Scientist: What is the target?

Colleague: A CDC48 N-terminal subdomain domain-containing protein from a Thermoplasmatota archaeon, possibly just one domain of it. The site combines a strand, nearby charged helical residues and a leucine-rich tail.

Scientist: The target sequence is: MKEEITLKVKKSPVESGGRVRVNNSIIEDLDMEDGDLIVVSSKNKDVLVSAYSDEMIEEDNISIRVKDRKKLGVEEEDEVEVRKHEKLLNKLL

The starting binder is this nanobody: QVQLQESGGGLVQPGGSLRLSCAASGSLSSVEGDGWYRQPPGKQREWVATIPNKVGLIYADSVKGRFAISRDNAKNTVYLQMNDLKPEDTAVYYCNAWEEDVRSWGQGTQVTVSS

The predicted pose of the binder on its target:
């Protein structure tokens, strides 16, 4: 299976969802481009979101908006796993 | 969001059979890409089988010919029939379903294949 990265949640005050921000290093580590889809995983929920690089976000953090945090059931400093979303996986599901 | 509950696991001898069930709190007819994953001891969760609404049934190579996935929309339940079980099938089995951008997992049911 492909690479997964553990990150700590930082709460974004933005009420919407569908986007997360991560350090530039995460985009590089996952071999991605800005706007690409990732899967963010907590205990028993996965959420598909677009990921964007932001140098102001620390290397071990992920900034998650209100709606997505509610879907994931996570709070500040909780750990989540992130991985690049692959279209073949959608076909298998 | 949909809630999932697996059942039907247990201890079985090699060559035996089990039928797993995954009951949903909502209508499975509207949830696409239902499937089964398993997590063997000390390993990462791996894909087993999927029942997509549009393309038929898809299985991992390691279980083809032995496992069969099906859906009963009236009962909001997905089944995994497991035949000719082998020790390497020992794992916690999880069902999952996608609802738009959220994938939900059940809590898992233990399957142990041992003589």
């Amino acid at each position: 299976m492909k690479e997964e990265i553990t990150l700590k949640v930082k709460k974004s005050p933005v009420e919407s969802g569908g986007r997360v921000r991560v350090n530039n290093s995460i985009i590089e580590d996952l071999d991605m481009e800005d706007g690409d889809l990732i899967v963010v995983s907590s205990k028993n929920k996965d959420v598909l979101v677009s990921a964007y690089s932001d140098e102001m976000i620390e290397e071990d953090n992920i900034s998650i908006r209100v709606k997505d945090r509610k879907k994931l059931g996570v709070e500040e400093e909780d750990e989540v796993e992130v991985r690049k979303h692959e279209k073949l996986l959608n076909k298998l599901l | 969001q949909v809630q999932l509950q697996e059942s039907g696991g247990g201890l079985v001898q090699p060559g035996g059979s089990l039928r797993l069930s995954c009951a949903a709190s909502g209508s499975l007819s509207s949830v696409e890409g239902d499937g089964w994953y398993r997590q063997p001891p000390g390993k990462q969760r791996e894909w087993v089988a999927t029942i997509p609404n549009k393309v038929g049934l898809i299985y991992a190579d390691s279980v083809k010919g032995r496992f069969a996935i099906s859906r009963d929309n009236a009962k909001n339940t997905v089944y995994l029939q497991m035949n000719d079980l082998k020790p390497e099938d020992t794992a916690v089995y999880y069902c999952n379903a996608w609802e738009e951008d959220v994938r939900s997992w059940g809590q898992g049911t233990q399957v142990t294949v041992s003589s």

With each chain numbered sequentially, not by an antibody scheme, how do they meet?

Colleague: All structures and rankings here are predictions of the interface, untested by experiment. The binder's CDR3 runs along the target strand, with Asp101 and Arg103 making backbone hydrogen bonds to target Leu48 and Asp46. Framework Trp105 extends the pairing to target Asn44.

Scientist: What does the first round's swap, R103A, do?

Colleague: It ranks worse. Binder Arg103 lies against target Asp46 and forms a salt bridge with it. Alanine can supply neither the reach nor the charge, and no reliable pose emerges.

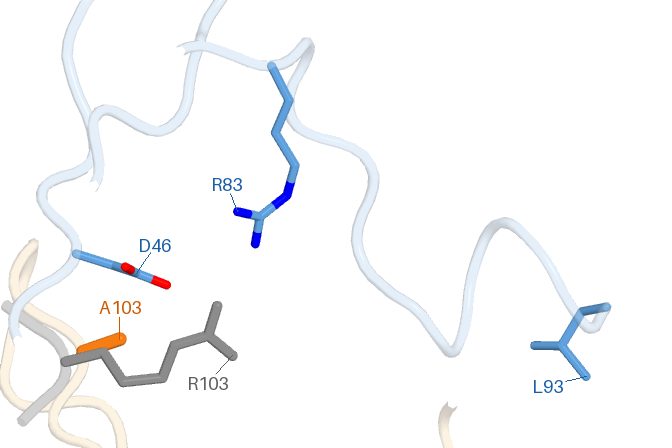
R103A beside target Asp46, Arg83 and Leu93, with the old side chain gray, the new one orange and target residues blue. Dashes in these pictures mark polar contacts in a single prediction; a bond that most other predictions lack is treated as absent in the text.

Scientist: And a ring there, R103F?

Colleague: That also ranks worse. Phenylalanine offers bulk but no salt bridge to target Asp46, and the binder's placement is uncertain.

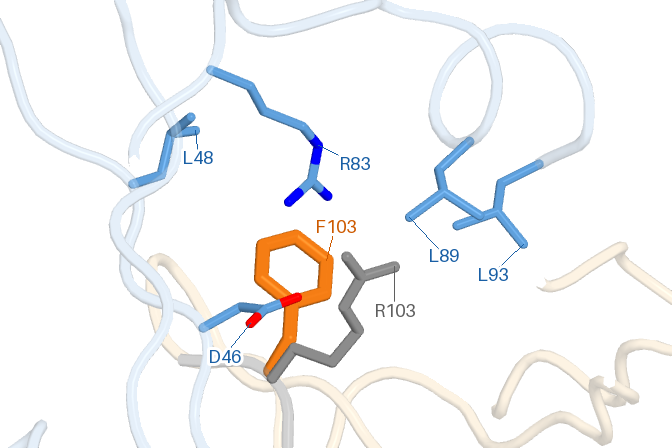
R103F with target Asp46, Leu48, Arg83, Leu89 and Leu93.

Scientist: What about W98Y, earlier in CDR3?

Colleague: It ranks worse. Binder Trp98 rests on target Leu48. The smaller, more polar tyrosine may replace it poorly, though there is no dependable pose to check.

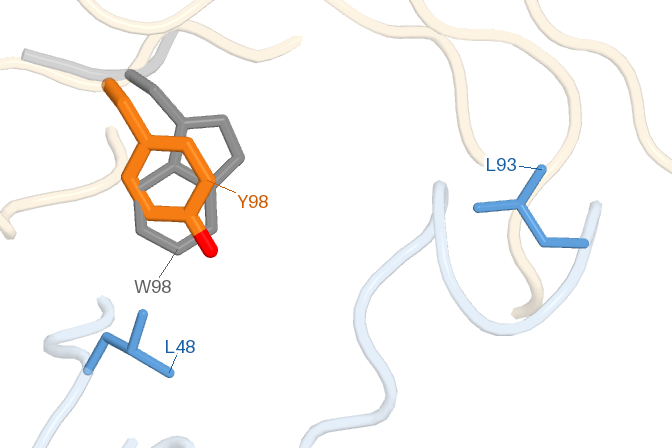
W98Y near target Leu48 and Leu93.

Scientist: How does V102L fare?

Colleague: It ranks better and becomes the parent sequence, the best design so far, on which the next swap is made. Binder Val102 touches target Lys71, while leucine reaches Lys45 too. Lysine stems are hydrocarbon, so the longer side chain plausibly covers more of them. Binder Ile58 also gains contact with target Leu92.

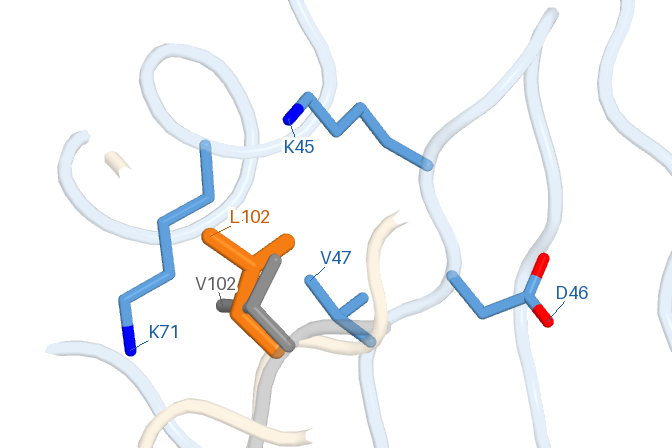
V102L among target Lys45, Asp46, Val47 and Lys71.

Scientist: Next, R103Y?

Colleague: This ranks far worse. Binder Arg103 pairs with target Asp46, although it also sits near the like-charged target Arg83. Tyrosine removes both attraction and repulsion, and yields no trustworthy pose to explain the drop.

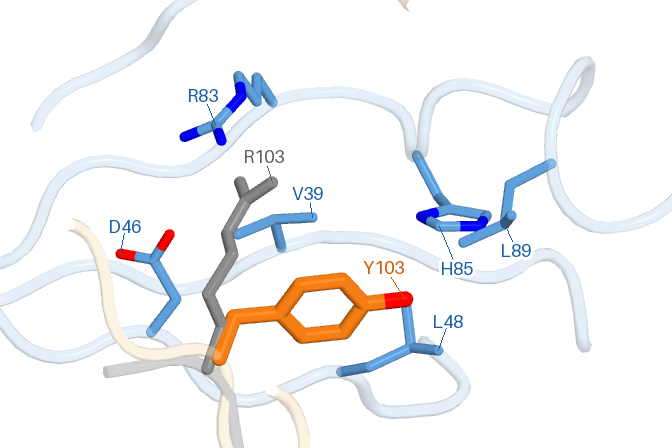
R103Y with target Val39, Asp46, Leu48, Arg83, His85 and Leu89.

Scientist: What happens with S104T?

Colleague: It ranks better and joins Leu102 in the parent sequence. Serine and threonine both hydrogen-bond to target Lys45 and lie against it, so the contacts don't explain the gain. Threonine's preference for strand conformations may help.

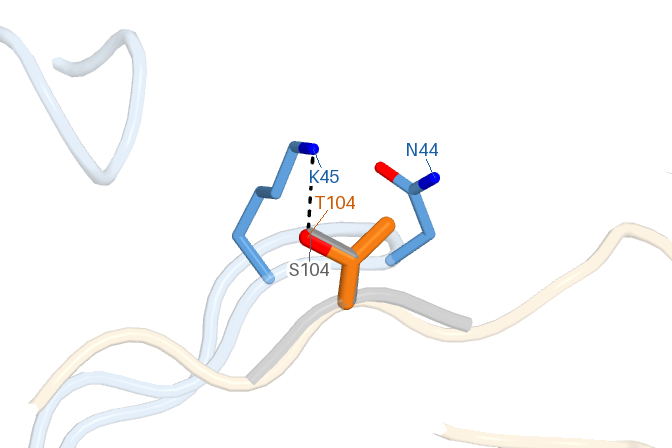
S104T beside target Asn44 and Lys45.

Scientist: And R103F on this parent sequence?

Colleague: Now it ranks better, and it is kept. Phe103 retains the backbone bond to target Asp46, giving up the salt bridge but escaping the repulsion from target Arg83. The pose shifts: binder Val2, Gln44 and Glu100 gain polar contacts with target Lys45, Glu3 and Lys71 respectively, while binder Thr50 leaves Leu88 and Trp98 leaves Leu48. Since round two, only Leu102 and Thr104 have been added, so the ring's value apparently depends on its neighbours.

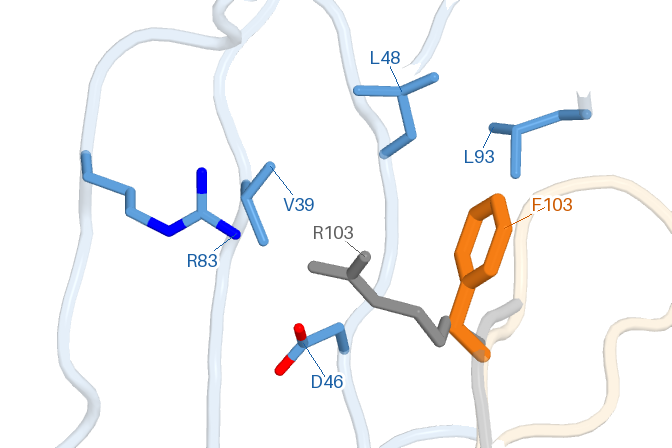
R103F with target Val39, Asp46, Leu48, Arg83 and Leu93.

Scientist: What does D101L do?

Colleague: It ranks worse. Binder Asp101 forms a salt bridge with target Lys71, but lies close to the negative target Asp68. Leucine keeps the contacts with target Leu48 and adds Leu93, yet cannot bond to either charged side chain, which probably costs more. Binder Glu100 trades its Lys71 salt bridge for a backbone hydrogen bond, and binder Gln44 loses target Glu3.

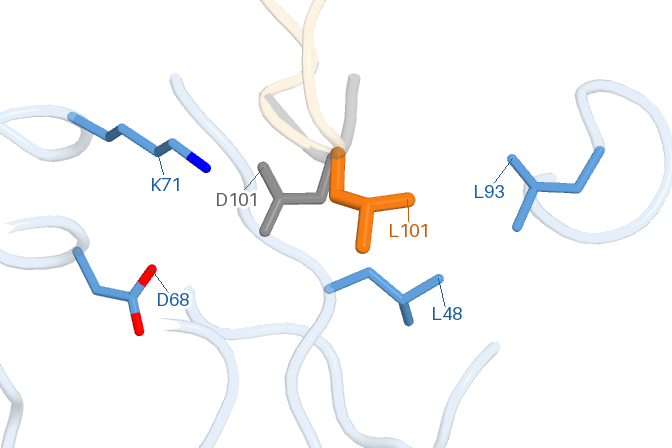
D101L with target Leu48, Asp68, Lys71 and Leu93.

Scientist: And L102Y?

Colleague: The design ranks far worse. Binder Leu102 nestles among target Lys45, Val47 and Lys71. A rigid tyrosine ring may fit that space badly, but no clear pose results.

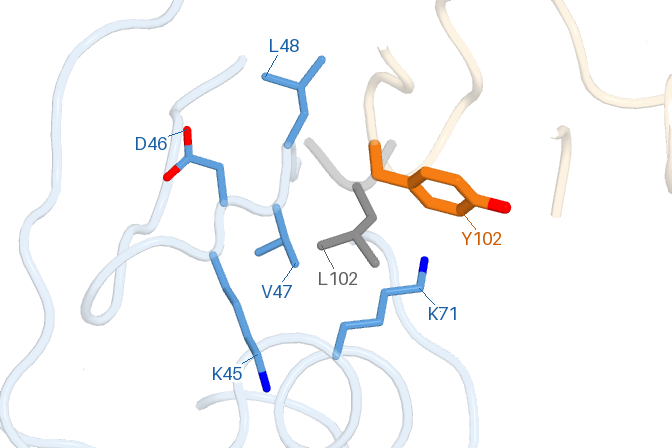
L102Y among target Lys45, Asp46, Val47, Leu48 and Lys71.

Scientist: How about D101S?

Colleague: It ranks far worse. Serine stays against target Leu48 and avoids the repulsion from Asp68, but the Lys71 salt bridge becomes a hydrogen bond. Binder Gln44 again loses target Glu3. Serine may be too short to serve both charged residues, though the contacts hardly explain so large a fall.

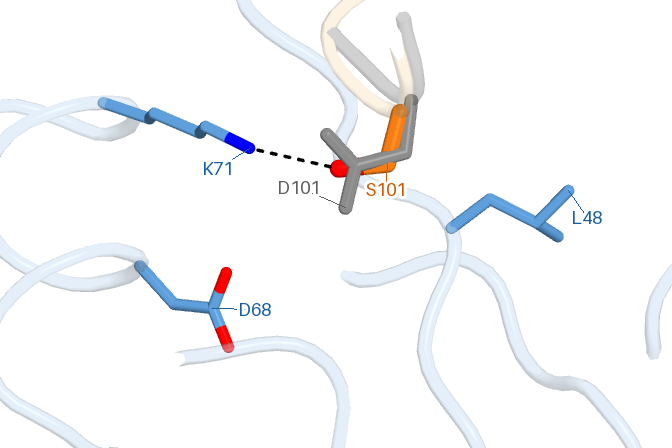
D101S with target Leu48, Asp68 and Lys71.

Scientist: And D101N?

Colleague: That ranks better and enters the parent sequence. Asparagine has aspartate's size, but its neutral amide both donates and accepts hydrogen bonds. It bonds to target Asp68 and Lys71, and adds a bond to the Leu48 backbone. Turning a repulsion into a bond likely explains the gain. The link from binder Gln44 to target Glu3 disappears here too, so that loss doesn't distinguish these swaps.

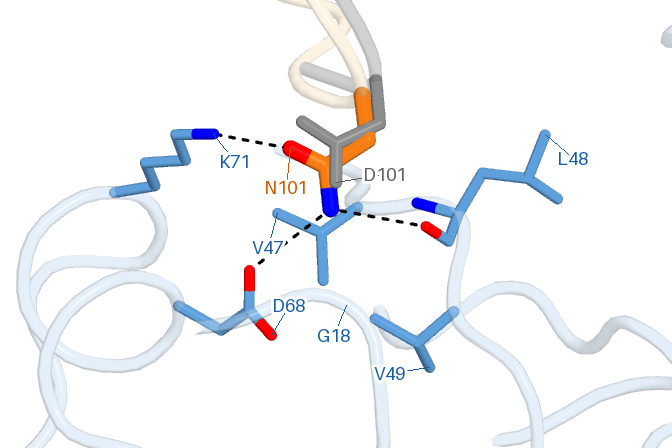
D101N with target Gly18, Val47, Leu48, Val49, Asp68 and Lys71.

Scientist: With Asn101 in place, what does L102Y do?

Colleague: Again it ranks far worse. Tyrosine leaves target Lys45, contacts Val47, Lys67, Asp68 and Lys71, and hydrogen-bonds to Asp68. Meanwhile binder Asn101 loses its bonds to Asp68 and Lys71, and binder Glu99 replaces Glu100 as Lys71's salt-bridge partner. The ring seems to gain contacts at its neighbours' expense.

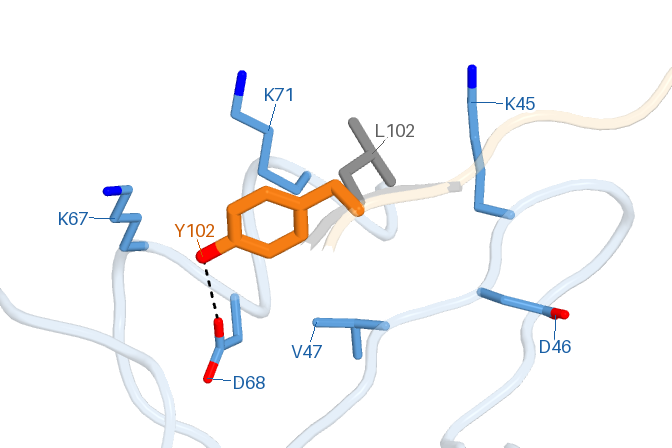
L102Y with target Lys45, Asp46, Val47, Lys67, Asp68 and Lys71.

Scientist: What about T104Y?

Colleague: It ranks worse. Tyrosine leans on target Lys45 without threonine's hydrogen bond, and binder Trp105 loses its backbone bond and packing with target Asn44. The bulk probably disturbs this end of the strand pairing.

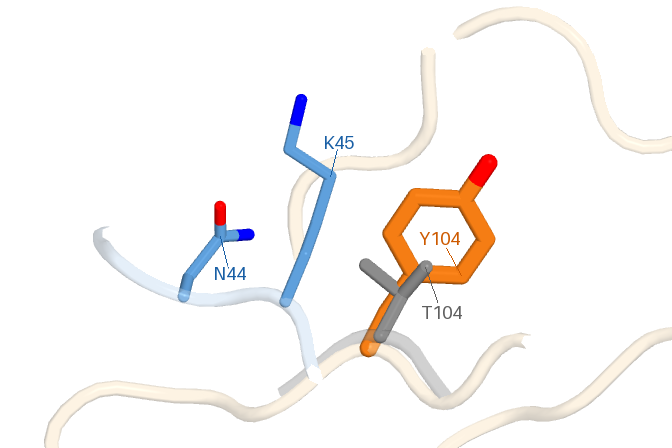
T104Y beside target Asn44 and Lys45.

Scientist: And N96I, at the start of CDR3?

Colleague: It ranks about the same, so the parent sequence stands. Binder Asn96 only grazes target Leu93, whereas isoleucine sits against Leu92. Binder Tyr37 gains target Leu88 and Leu92, but Trp105 stops resting on Asn44. These changes may cancel.

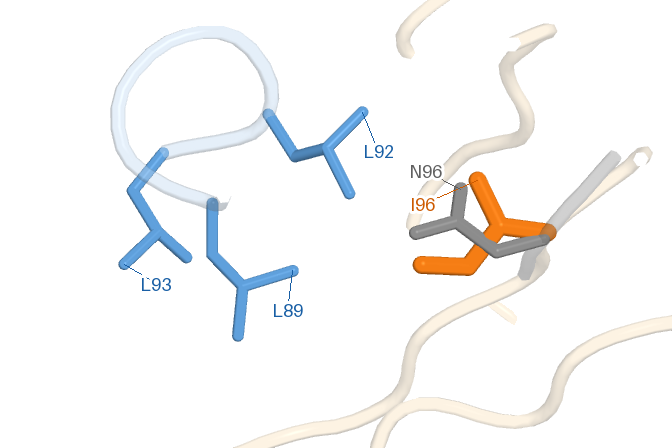
N96I near target Leu89, Leu92 and Leu93.

Scientist: What does D34S do in CDR1?

Colleague: The ranking is essentially unchanged, and the swap isn't kept. Neither side chain makes lasting contact with the target, so the charge seems to matter little.

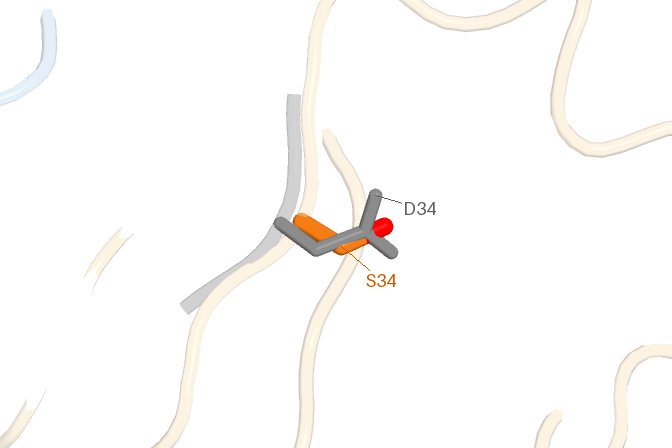
D34S, with no target residue close enough to be drawn.

Scientist: And W98F?

Colleague: It ranks worse. Binder Trp98 has no persistent target contact by now, and phenylalanine merely brushes target Leu92, so the contacts don't explain it. Tryptophan may support the loop's shape, which would fit the tyrosine result too.

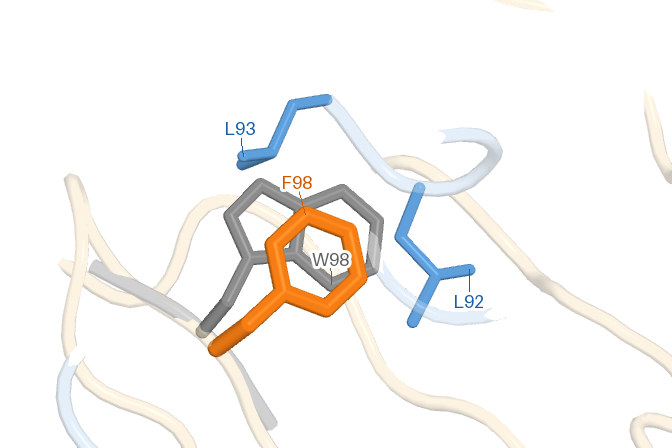
W98F near target Leu92 and Leu93.

Scientist: Which design is best overall?

Colleague: The one carrying D101N, V102L, R103F and S104T. It ranks far better than the start, with a confidently predicted interface.

Its sequence is: QVQLQESGGGLVQPGGSLRLSCAASGSLSSVEGDGWYRQPPGKQREWVATIPNKVGLIYADSVKGRFAISRDNAKNTVYLQMNDLKPEDTAVYYCNAWEENLFTWGQGTQVTVSS

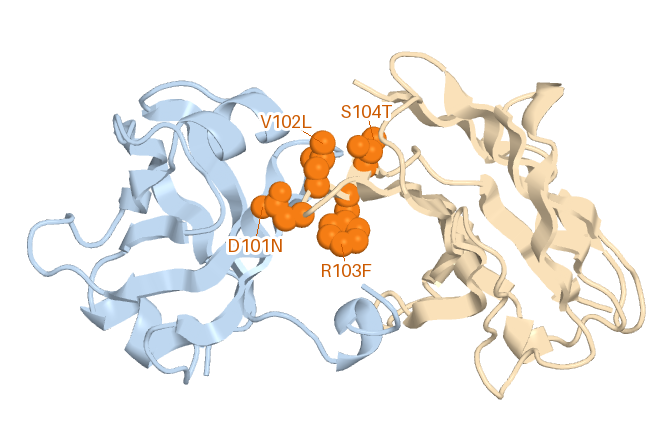
The final complex, with the target pale blue, the binder pale orange and side chains that differ from the start as orange spheres.

Scientist: So what does this target want from a binder?

Colleague: The predictions favor backbone pairing from binder positions 101, 103 and 105 to target Leu48, Asp46 and Asn44. Position 101 suits a neutral amide bridging target Asp68 and Lys71, 102 a leucine against Lys45 and Lys71, and 104 a threonine bonding to Lys45. Phenylalanine at 103, which ends up against target Leu93, is favored only once Leu102 and Thr104 are present.

Around that core, binder Glu100 pairs with target Lys67 and Lys71, and Trp105 hydrogen-bonds to Asp46. Binder Trp47 and Thr50 meet the tail at Lys91 and Leu92.

The predictions favor keeping Trp98 and avoiding leucine or serine at 101 and tyrosine at 102 or 104. Alanine and tyrosine at 103 also fare poorly, though both appear only on earlier parent sequences.